# Side-chain substitutions in an antibody Fv directed at a bacterial elongation factor-like protein

The target is a bacterial translation elongation factor-like protein, or possibly one domain of it.

Target sequence: MEIKVGTISHTYEKIGVAVVELIESLRVGDLIHISGHRSDLTQRVDSMQLEHQHVQAADRGQSVGLKVSGEVREHDIVYKIIEED

Starting antibody Fv: VH: DVQLQESGPSLVKPSQTLSLTCSVTGDVKGYPIWSWIRKFPGNRLEYMGYVDYDGRTRYNPSLKSRISITRDTSKNQYYLDLNSVTTEDTATYYCANYSLRYWGQGTLVTVSA VL: DIVLTQSPATLSVTPGNSVSLSCRASQSVEDNLHWYQQKSHESPRLLIKYADIRLSGIPSRFSGSGSGTDFTLSINSVETEDFGMYFCQQNRRSPSTFGGGTKLEIK

Predicted starting complex, target first:
Amino acid sequence: MEIKVGTISHTYEKIGVAVVELIESLRVGDLIHISGHRSDLTQRVDSMQLEHQHVQAADRGQSVGLKVSGEVREHDIVYKIIEED
Amino acid sequence: DVQLQESGPSLVKPSQTLSLTCSVTGDVKGYPIWSWIRKFPGNRLEYMGYVDYDGRTRYNPSLKSRISITRDTSKNQYYLDLNSVTTEDTATYYCANYSLRYWGQGTLVTVSA
Amino acid sequence: DIVLTQSPATLSVTPGNSVSLSCRASQSVEDNLHWYQQKSHESPRLLIKYADIRLSGIPSRFSGSGSGTDFTLSINSVETEDFGMYFCQQNRRSPSTFGGGTKLEIK
Repeated sequence: MEIKVGTISHTYEKIGVAVVELIESLRVGDLIHISGHRSDLTQRVDSMQLEHQHVQAADRGQSVGLKVSGEVREHDIVYKIIEED
Repeated sequence: DVQLQESGPSLVKPSQTLSLTCSVTGDVKGYPIWSWIRKFPGNRLEYMGYVDYDGRTRYNPSLKSRISITRDTSKNQYYLDLNSVTTEDTATYYCANYSLRYWGQGTLVTVSA
Repeated sequence: DIVLTQSPATLSVTPGNSVSLSCRASQSVEDNLHWYQQKSHESPRLLIKYADIRLSGIPSRFSGSGSGTDFTLSINSVETEDFGMYFCQQNRRSPSTFGGGTKLEIK
């Protein structure tokens, strides 16, 4: 199961960070799929920042800096992969 | 890019366990989730389940815990076990990544007495 | 489970003509609907992801449209290499499901 959690509004390629405008919550350890015309990246959320502070979670309506392990672009969609035990 | 290849027996008897291996080569570090899909005679596709980077699994409920998907990350190999098979489990079995962008070639498994 | 109904089951076309393939979901899958081509003795090939995003390397004659429950794959000016099976797949709700397929064949 996959839900949309946000959209990439900006990228900082030199430091491997994407800014995500959240419409659902996101936590460190979540599995995400970032998809766009040129992007197909699946990864764990390893670190996030709000206002230059490391956080363990971010909520809808926040802009979070997300460490990304591969190529992503502005307007790419971020999905959370829901795992239910 | 990654390349996937399924391997295992092509003939399995009813009531036995169907066991397949997916071998993955290439740059696997960006692909933490590996899936199994099967195609029945008559062109019906079924998503079977996946295993993630922690070894956690998600299975199609239709397989009623007959299914086990496991991994050996040291070998980049991913395994499908399907228990108590019947002739209705005859299908071509594929492994793929999470987004189903990269697929193996598929392996036909026939379940017959 | 979400049922994906593909129509027509078989579509006969002369090369050079354009076609549309339908996929209808039993409940909304939003845009989480993907299109695959499968030729004889080959693995499925992802063409379109998330309803309308064509993958790199897929010819521009392929396009997707729709959202919610009604989706269309369009092929403008069909070429001989395009004949084969076409499947839709949803990943909005568990388990992920596939449509029954449309066979595109030469008229």

The site spans several strands and adjoining loops of the target, mixing acidic residues such as E2, D40 and E83 with basic R44, polar H33 and T42, and hydrophobic L31 and I81. Numbering runs sequentially along each chain and follows no antibody scheme. All structures and outcomes described here are computed predictions, not measurements. Each step is compared with the parent sequence, the best design up to that point.

## 1. Heavy-chain P32Y + Y98D

The predicted effect of heavy-chain P32Y + Y98D on binding is strongly detrimental. In the parent, P32 of CDR-H1 rests against target T42, while Y98 of CDR-H3 hydrogen-bonds to target E2 and packs against E2, H33 and I81. The variant cannot be placed reliably on the target. An aspartate near E2 may be repelled, but the two substitutions cannot be separated here.

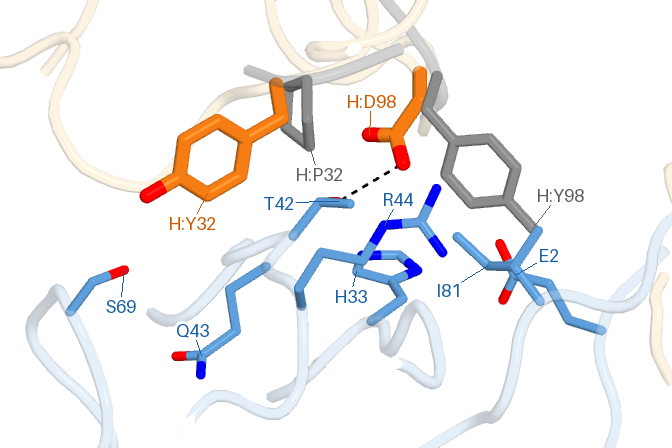
Heavy-chain P32Y + Y98D near target E2, H33, T42 and I81, with old side chains gray, new ones orange and target residues blue. Here and below, any dashes link polar atoms that lie close in one sampled model; the text goes by what most predictions agree on, which may be fewer bonds.

## 2. Light-chain L55V

As a variant of the parent sequence, light-chain L55V is predicted to be an equally effective binder. Neither leucine nor the smaller valine makes a persistent target contact from this CDR-L2 position. Heavy-chain I33 loses its packing on target L31, and heavy-chain D54 its salt bridge to target R44, without evident cost. The parent is retained.

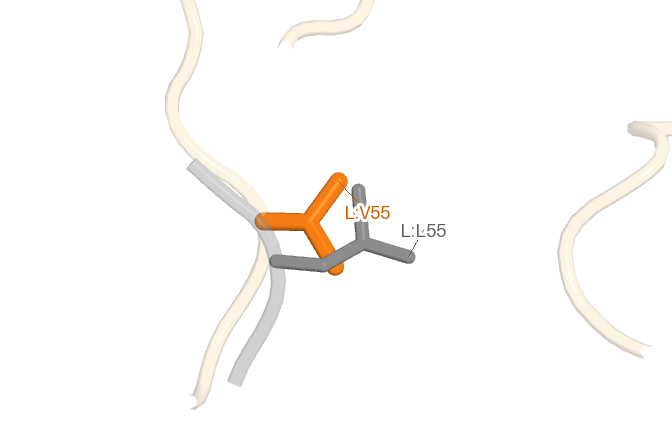
Light-chain L55V, with no target residue near enough to be drawn.

## 3. Light-chain N32K + S94I

Light-chain N32K + S94I is predicted to strongly disfavor complex formation. N32 of CDR-L1 originally hydrogen-bonds to target E2, and S94 of CDR-L3 only grazes target M1. Although lysine might seem a natural partner for glutamate, no dependable binding geometry emerges, and either substitution could be responsible.

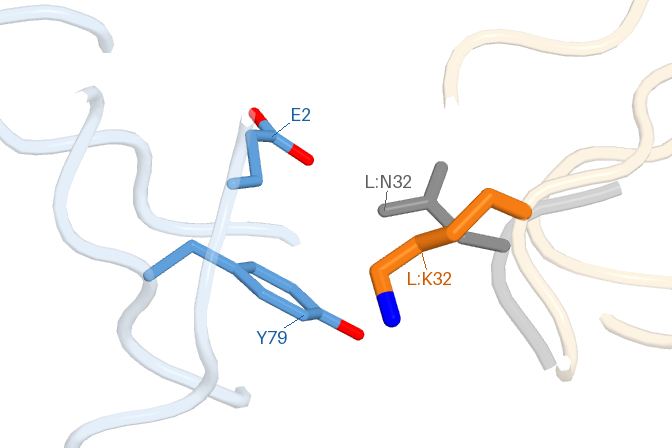
Light-chain N32K near target E2 and Y79.

## 4. Light-chain Y50H

When introduced into this binder, light-chain Y50H has essentially no effect on predicted binding. The CDR-L2 tyrosine hydrogen-bonds to target E2 and H33 and packs against H33, S35 and Y79. Histidine bonds to E2 and S35 and still packs on Y79, while light-chain D31 gains a hydrogen bond to Y79. A smaller polar ring apparently suffices, but the parent keeps tyrosine.

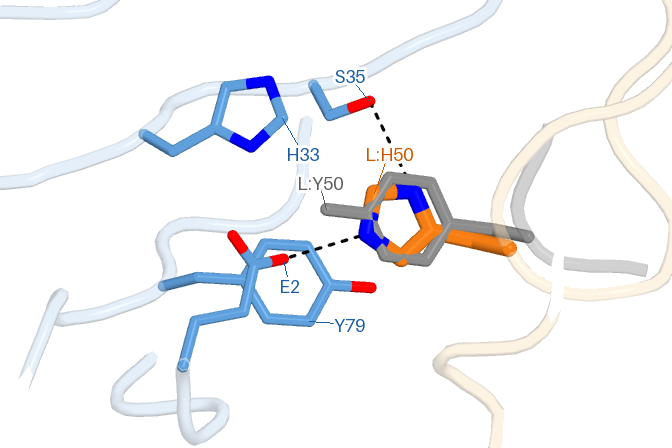
Light-chain Y50H among target E2, H33, S35 and Y79.

## 5. Heavy-chain I33V

The binder bearing heavy-chain I33V is expected to hold the target about as well as the parent sequence. Both branched side chains pack against target L31 from CDR-H1, suggesting that the extra carbon of isoleucine adds little. The substitution is not adopted.

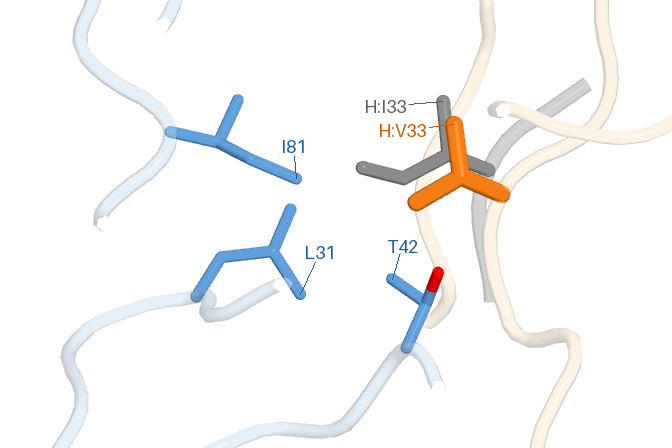
Heavy-chain I33V near target L31, T42 and I81.

## 6. Light-chain Y50W

The computed outcome for light-chain Y50W, relative to the parent sequence, is a large loss. The tyrosine's contacts with target E2, H33, S35 and Y79 give way to an uncertain placement of the whole Fv. Since histidine is tolerated, the fused rings of tryptophan are probably too bulky for this space.

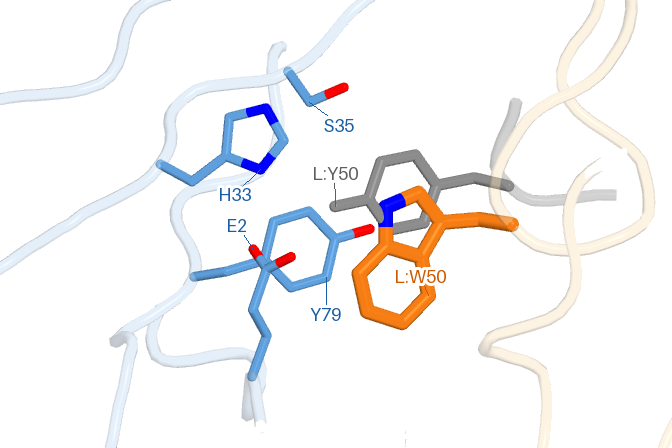
Light-chain Y50W among target E2, H33, S35 and Y79.

## 7. Heavy-chain Y98Q

The modelled effect of heavy-chain Y98Q on binding is severely detrimental, and no credible complex is obtained. Glutamine could in principle hydrogen-bond to target E2, but it lacks the broad ring that lies against target H33 and I81. Polarity alone therefore seems insufficient here.

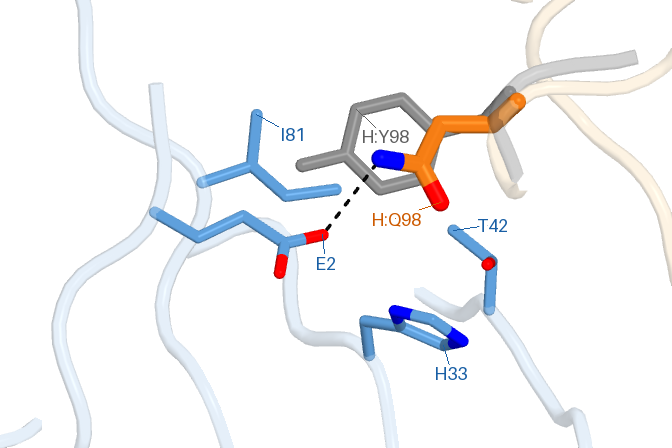
Heavy-chain Y98Q near target E2, H33, T42 and I81.

## 8. Heavy-chain D52Q

Heavy-chain D52Q is predicted to be a much stronger binder than the parent sequence. The CDR-H2 aspartate sits close to target E83, pairing two negative charges. Glutamine is neutral, both donates and accepts hydrogen bonds, and bonds to target R44 and E83, although heavy-chain Y53 loses its contacts with R44. Relief of repulsion plausibly contributes to the gain, and this variant becomes the parent.

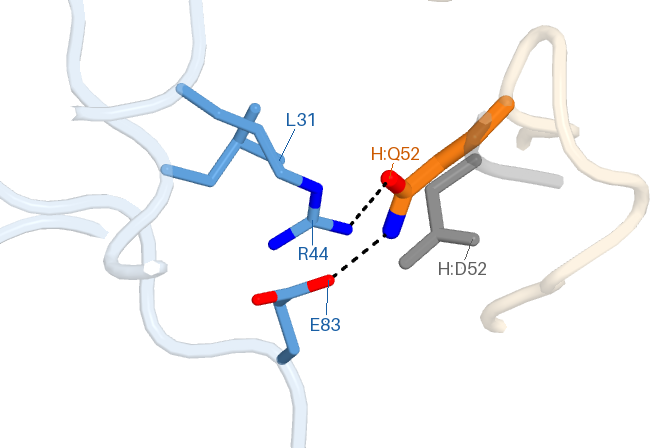
Heavy-chain D52Q near target L31, R44 and E83.

## 9. Heavy-chain K29Y + R56Y

Heavy-chain K29Y + R56Y likely disfavors complex formation by a wide margin. K29 of CDR-H1 packs against target S69, and R56 of CDR-H2 forms a salt bridge with target E83 despite lying near the like-charged R44. Neither tyrosine keeps a lasting contact. Losing positive charge near an acidic loop may matter, but neither substitution is tested alone.

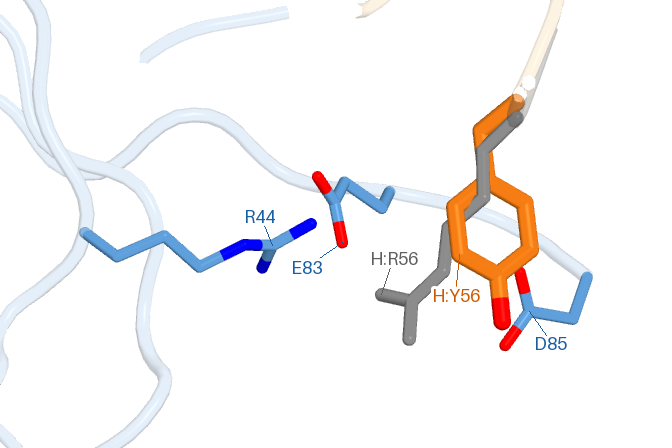
Heavy-chain R56Y near target R44, E83 and D85.

## 10. Heavy-chain Y31R + light-chain N32W

Introducing heavy-chain Y31R + light-chain N32W leaves predicted binding about the same. Arginine, like tyrosine, only brushes target D40 and T42 from CDR-H1. Tryptophan hydrogen-bonds to target E2 and packs against E2 and Y79, whereas asparagine in this parent scarcely reaches E2. Light-chain Y50, however, loses packing on target E2 and S35, so gains and losses may cancel. The pair is not kept.

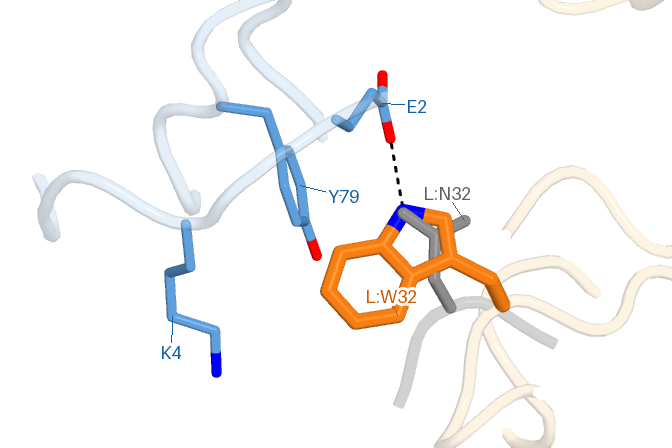
Light-chain N32W near target E2, K4 and Y79.

## 11. Heavy-chain Y98P

The binder bearing heavy-chain Y98P is expected to hold the target far less well than the parent sequence, and its position becomes uncertain. Proline offers neither the hydroxyl for target E2 nor the aromatic surface for H33 and I81, and it may also distort CDR-H3.

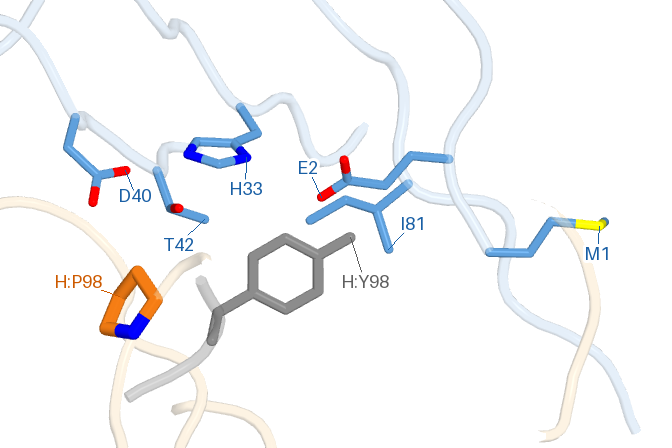
Heavy-chain Y98P near target E2, H33, D40, T42 and I81.

## 12. Heavy-chain Y31Q

For heavy-chain Y31Q, the computed outcome against the parent sequence is a gain. Tyrosine only skims target D40 and T42, whereas the flexible glutamine hydrogen-bonds to the D40 backbone. The backbone of light-chain R54 also gains a hydrogen bond to target H37. These bonds may contribute to the improvement, and Y31Q joins D52Q in the parent.

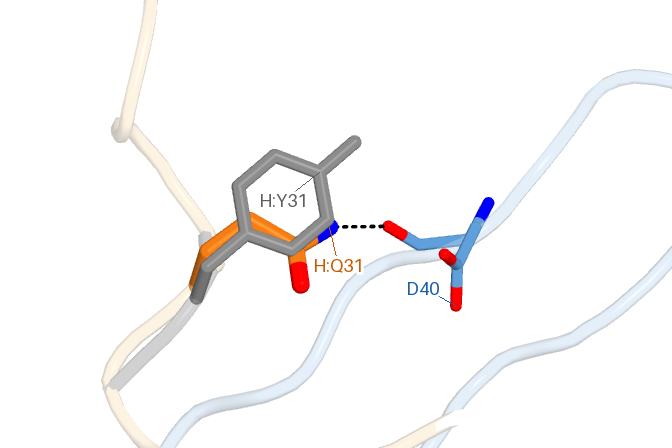
Heavy-chain Y31Q beside target D40.

## 13. Heavy-chain Q31R

The predicted effect of heavy-chain Q31R on binding is neutral. Arginine gives up the bond to the target D40 backbone and makes only slight contact with T42, while the bonds from heavy-chain N97 to D40 and light-chain R54 to target H37 also disappear. The contacts do not explain this tolerance, which cautions against crediting the previous gain to those bonds alone. Glutamine stays.

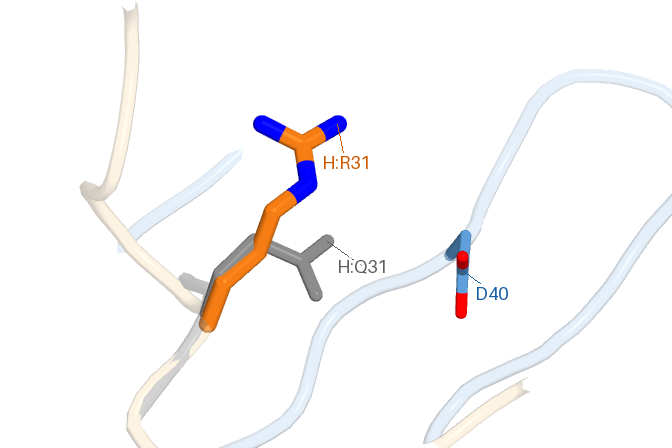
Heavy-chain Q31R beside target D40.

## 14. Heavy-chain Q31W + light-chain N91K

As a variant of the parent sequence, heavy-chain Q31W + light-chain N91K is predicted to be a much weaker binder. Tryptophan trades the bond to target D40 for packing on L31, Q43 and R44 and a backbone bond to T42. However, backbone pairing is lost between CDR-L3 position 91 and target E2, and between heavy-chain G30 and target T42. Heavy-chain Q52 also loses its bond to target E83. The new packing may come at the price of a shifted interface, though neither substitution can be singled out.

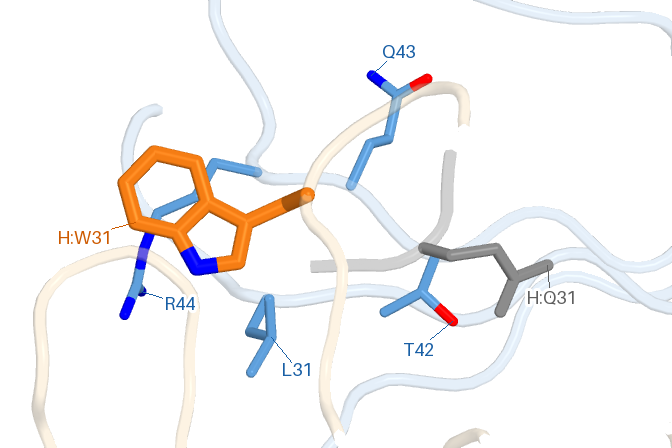
Heavy-chain Q31W near target L31, T42, Q43 and R44, with the old binder superimposed on the new pose.

## 15. Heavy-chain P32I + light-chain L55V

Heavy-chain P32I + light-chain L55V likely favors complex formation. Proline packs only on target T42, whereas isoleucine packs on L31, T42 and Q43 and hydrogen-bonds to T42 through its backbone. Unlike proline, it has a backbone NH available. Light-chain position 55 remains at the fringe of target H37, and L55V alone is neutral in an earlier parent, which points to P32I as the probable source of the gain. Both substitutions are carried forward.

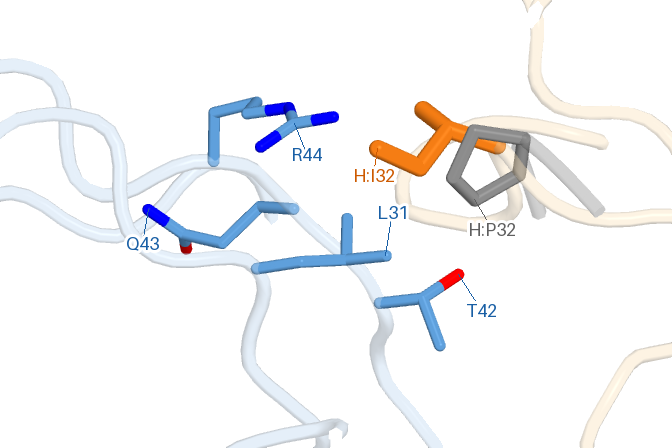
Heavy-chain P32I near target L31, T42, Q43 and R44.

## 16. Heavy-chain Y98M

When introduced into this binder, heavy-chain Y98M greatly impairs predicted binding. Methionine still packs against target E2 and I81, but loses the hydrogen bond to E2 and the packing on H33 and T42. Together with the glutamine and proline results, this suggests that the position needs both the ring and the hydroxyl of tyrosine.

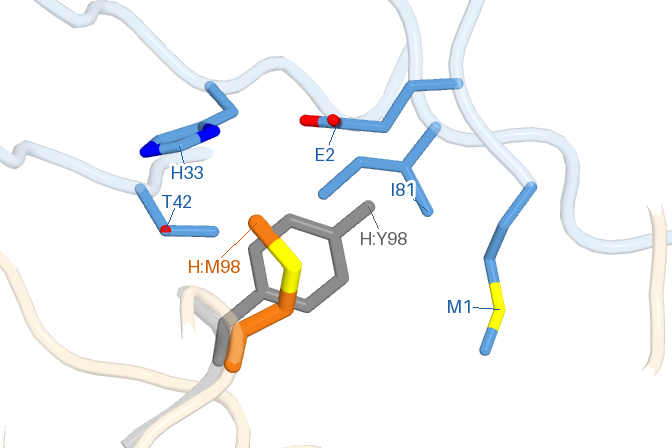
Heavy-chain Y98M near target E2, H33, T42 and I81.

## 17. Heavy-chain Q52L + light-chain S94H

The binder bearing heavy-chain Q52L + light-chain S94H is expected to hold the target as well as the parent sequence, which is retained. Leucine preserves packing on target L31 but cannot hydrogen-bond to R44 or E83. Histidine, like serine, grazes target M1, and just reaches D85. Unless it compensates, the earlier benefit of D52Q probably owes more to charge removal than to new hydrogen bonds.

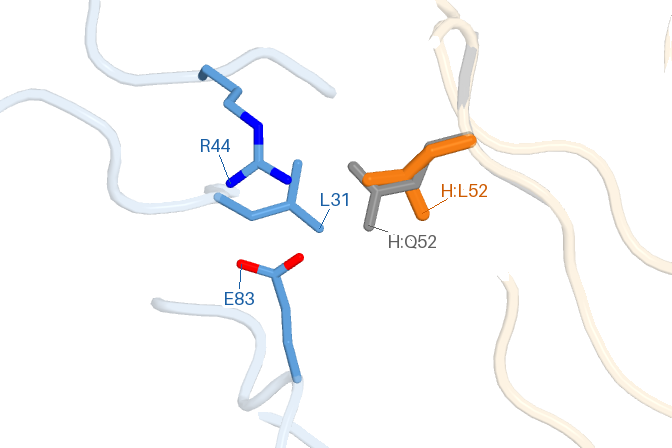
Heavy-chain Q52L near target L31, R44 and E83.

## 18. Light-chain R92K

The computed outcome for light-chain R92K is no appreciable change from the parent sequence. In CDR-L3, the backbone bond from arginine to target M1 is replaced by a bond from lysine to the E2 backbone, while light-chain N91 loses its own backbone pairing with E2. This exchange, which conserves the charge, appears roughly even and is not adopted.

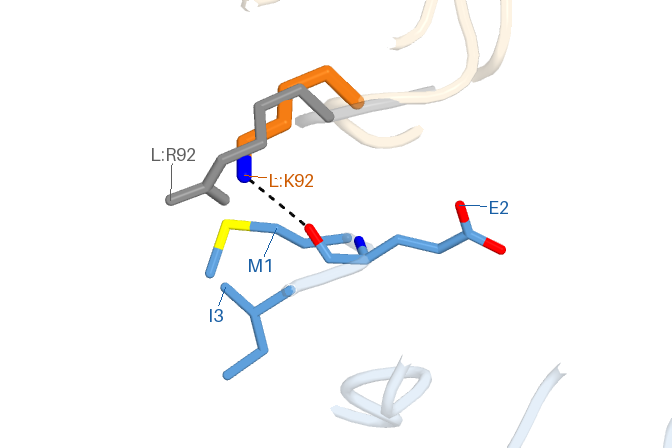
Light-chain R92K near target M1, E2 and I3.

## The resulting design

The best design carries heavy-chain Y31Q + P32I + D52Q and light-chain L55V. It is predicted to bind far better than the starting Fv, with a confidently modelled interface.

Final sequence: VH: DVQLQESGPSLVKPSQTLSLTCSVTGDVKGQIIWSWIRKFPGNRLEYMGYVQYDGRTRYNPSLKSRISITRDTSKNQYYLDLNSVTTEDTATYYCANYSLRYWGQGTLVTVSA VL: DIVLTQSPATLSVTPGNSVSLSCRASQSVEDNLHWYQQKSHESPRLLIKYADIRVSGIPSRFSGSGSGTDFTLSINSVETEDFGMYFCQQNRRSPSTFGGGTKLEIK

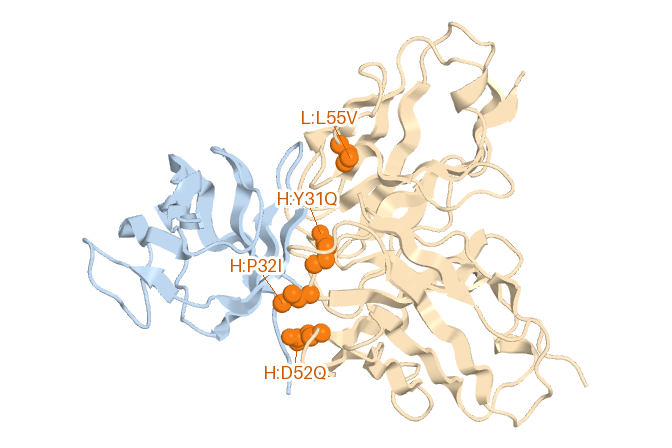
The final complex, with the target pale blue, the binder pale orange and side chains that differ from the start shown as orange spheres.

## What the predictions favor against this target

The predictions favor two compact, polar aromatic side chains around target E2 and H33. Heavy-chain 98 calls for tyrosine, since every replacement tried brings a large predicted loss. Light-chain 50 accepts tyrosine or histidine, but not tryptophan.

Along target L31 and D40 to Q43, the models favor glutamine or arginine at heavy-chain 31, isoleucine at 32, and isoleucine or valine at 33. Beside target R44 and E83, heavy-chain 52 is best left uncharged, with glutamine or perhaps leucine, and aspartate should be avoided.

The final model also relies on light-chain N91 and R92 pairing with the target's N-terminal backbone, light-chain K49 bonding to target S35, G36 and S39, and salt bridges from light-chain D31 to target K4 and heavy-chain R58 to target D85, though their individual contributions are not established. Lysine at light-chain 32 or 91 and tyrosine at heavy-chain 29, 32 or 56 warrant caution, although each appears only within an unfavorable pair. Overall, the predictions favor preserving the aromatic center while refining charge and packing around it.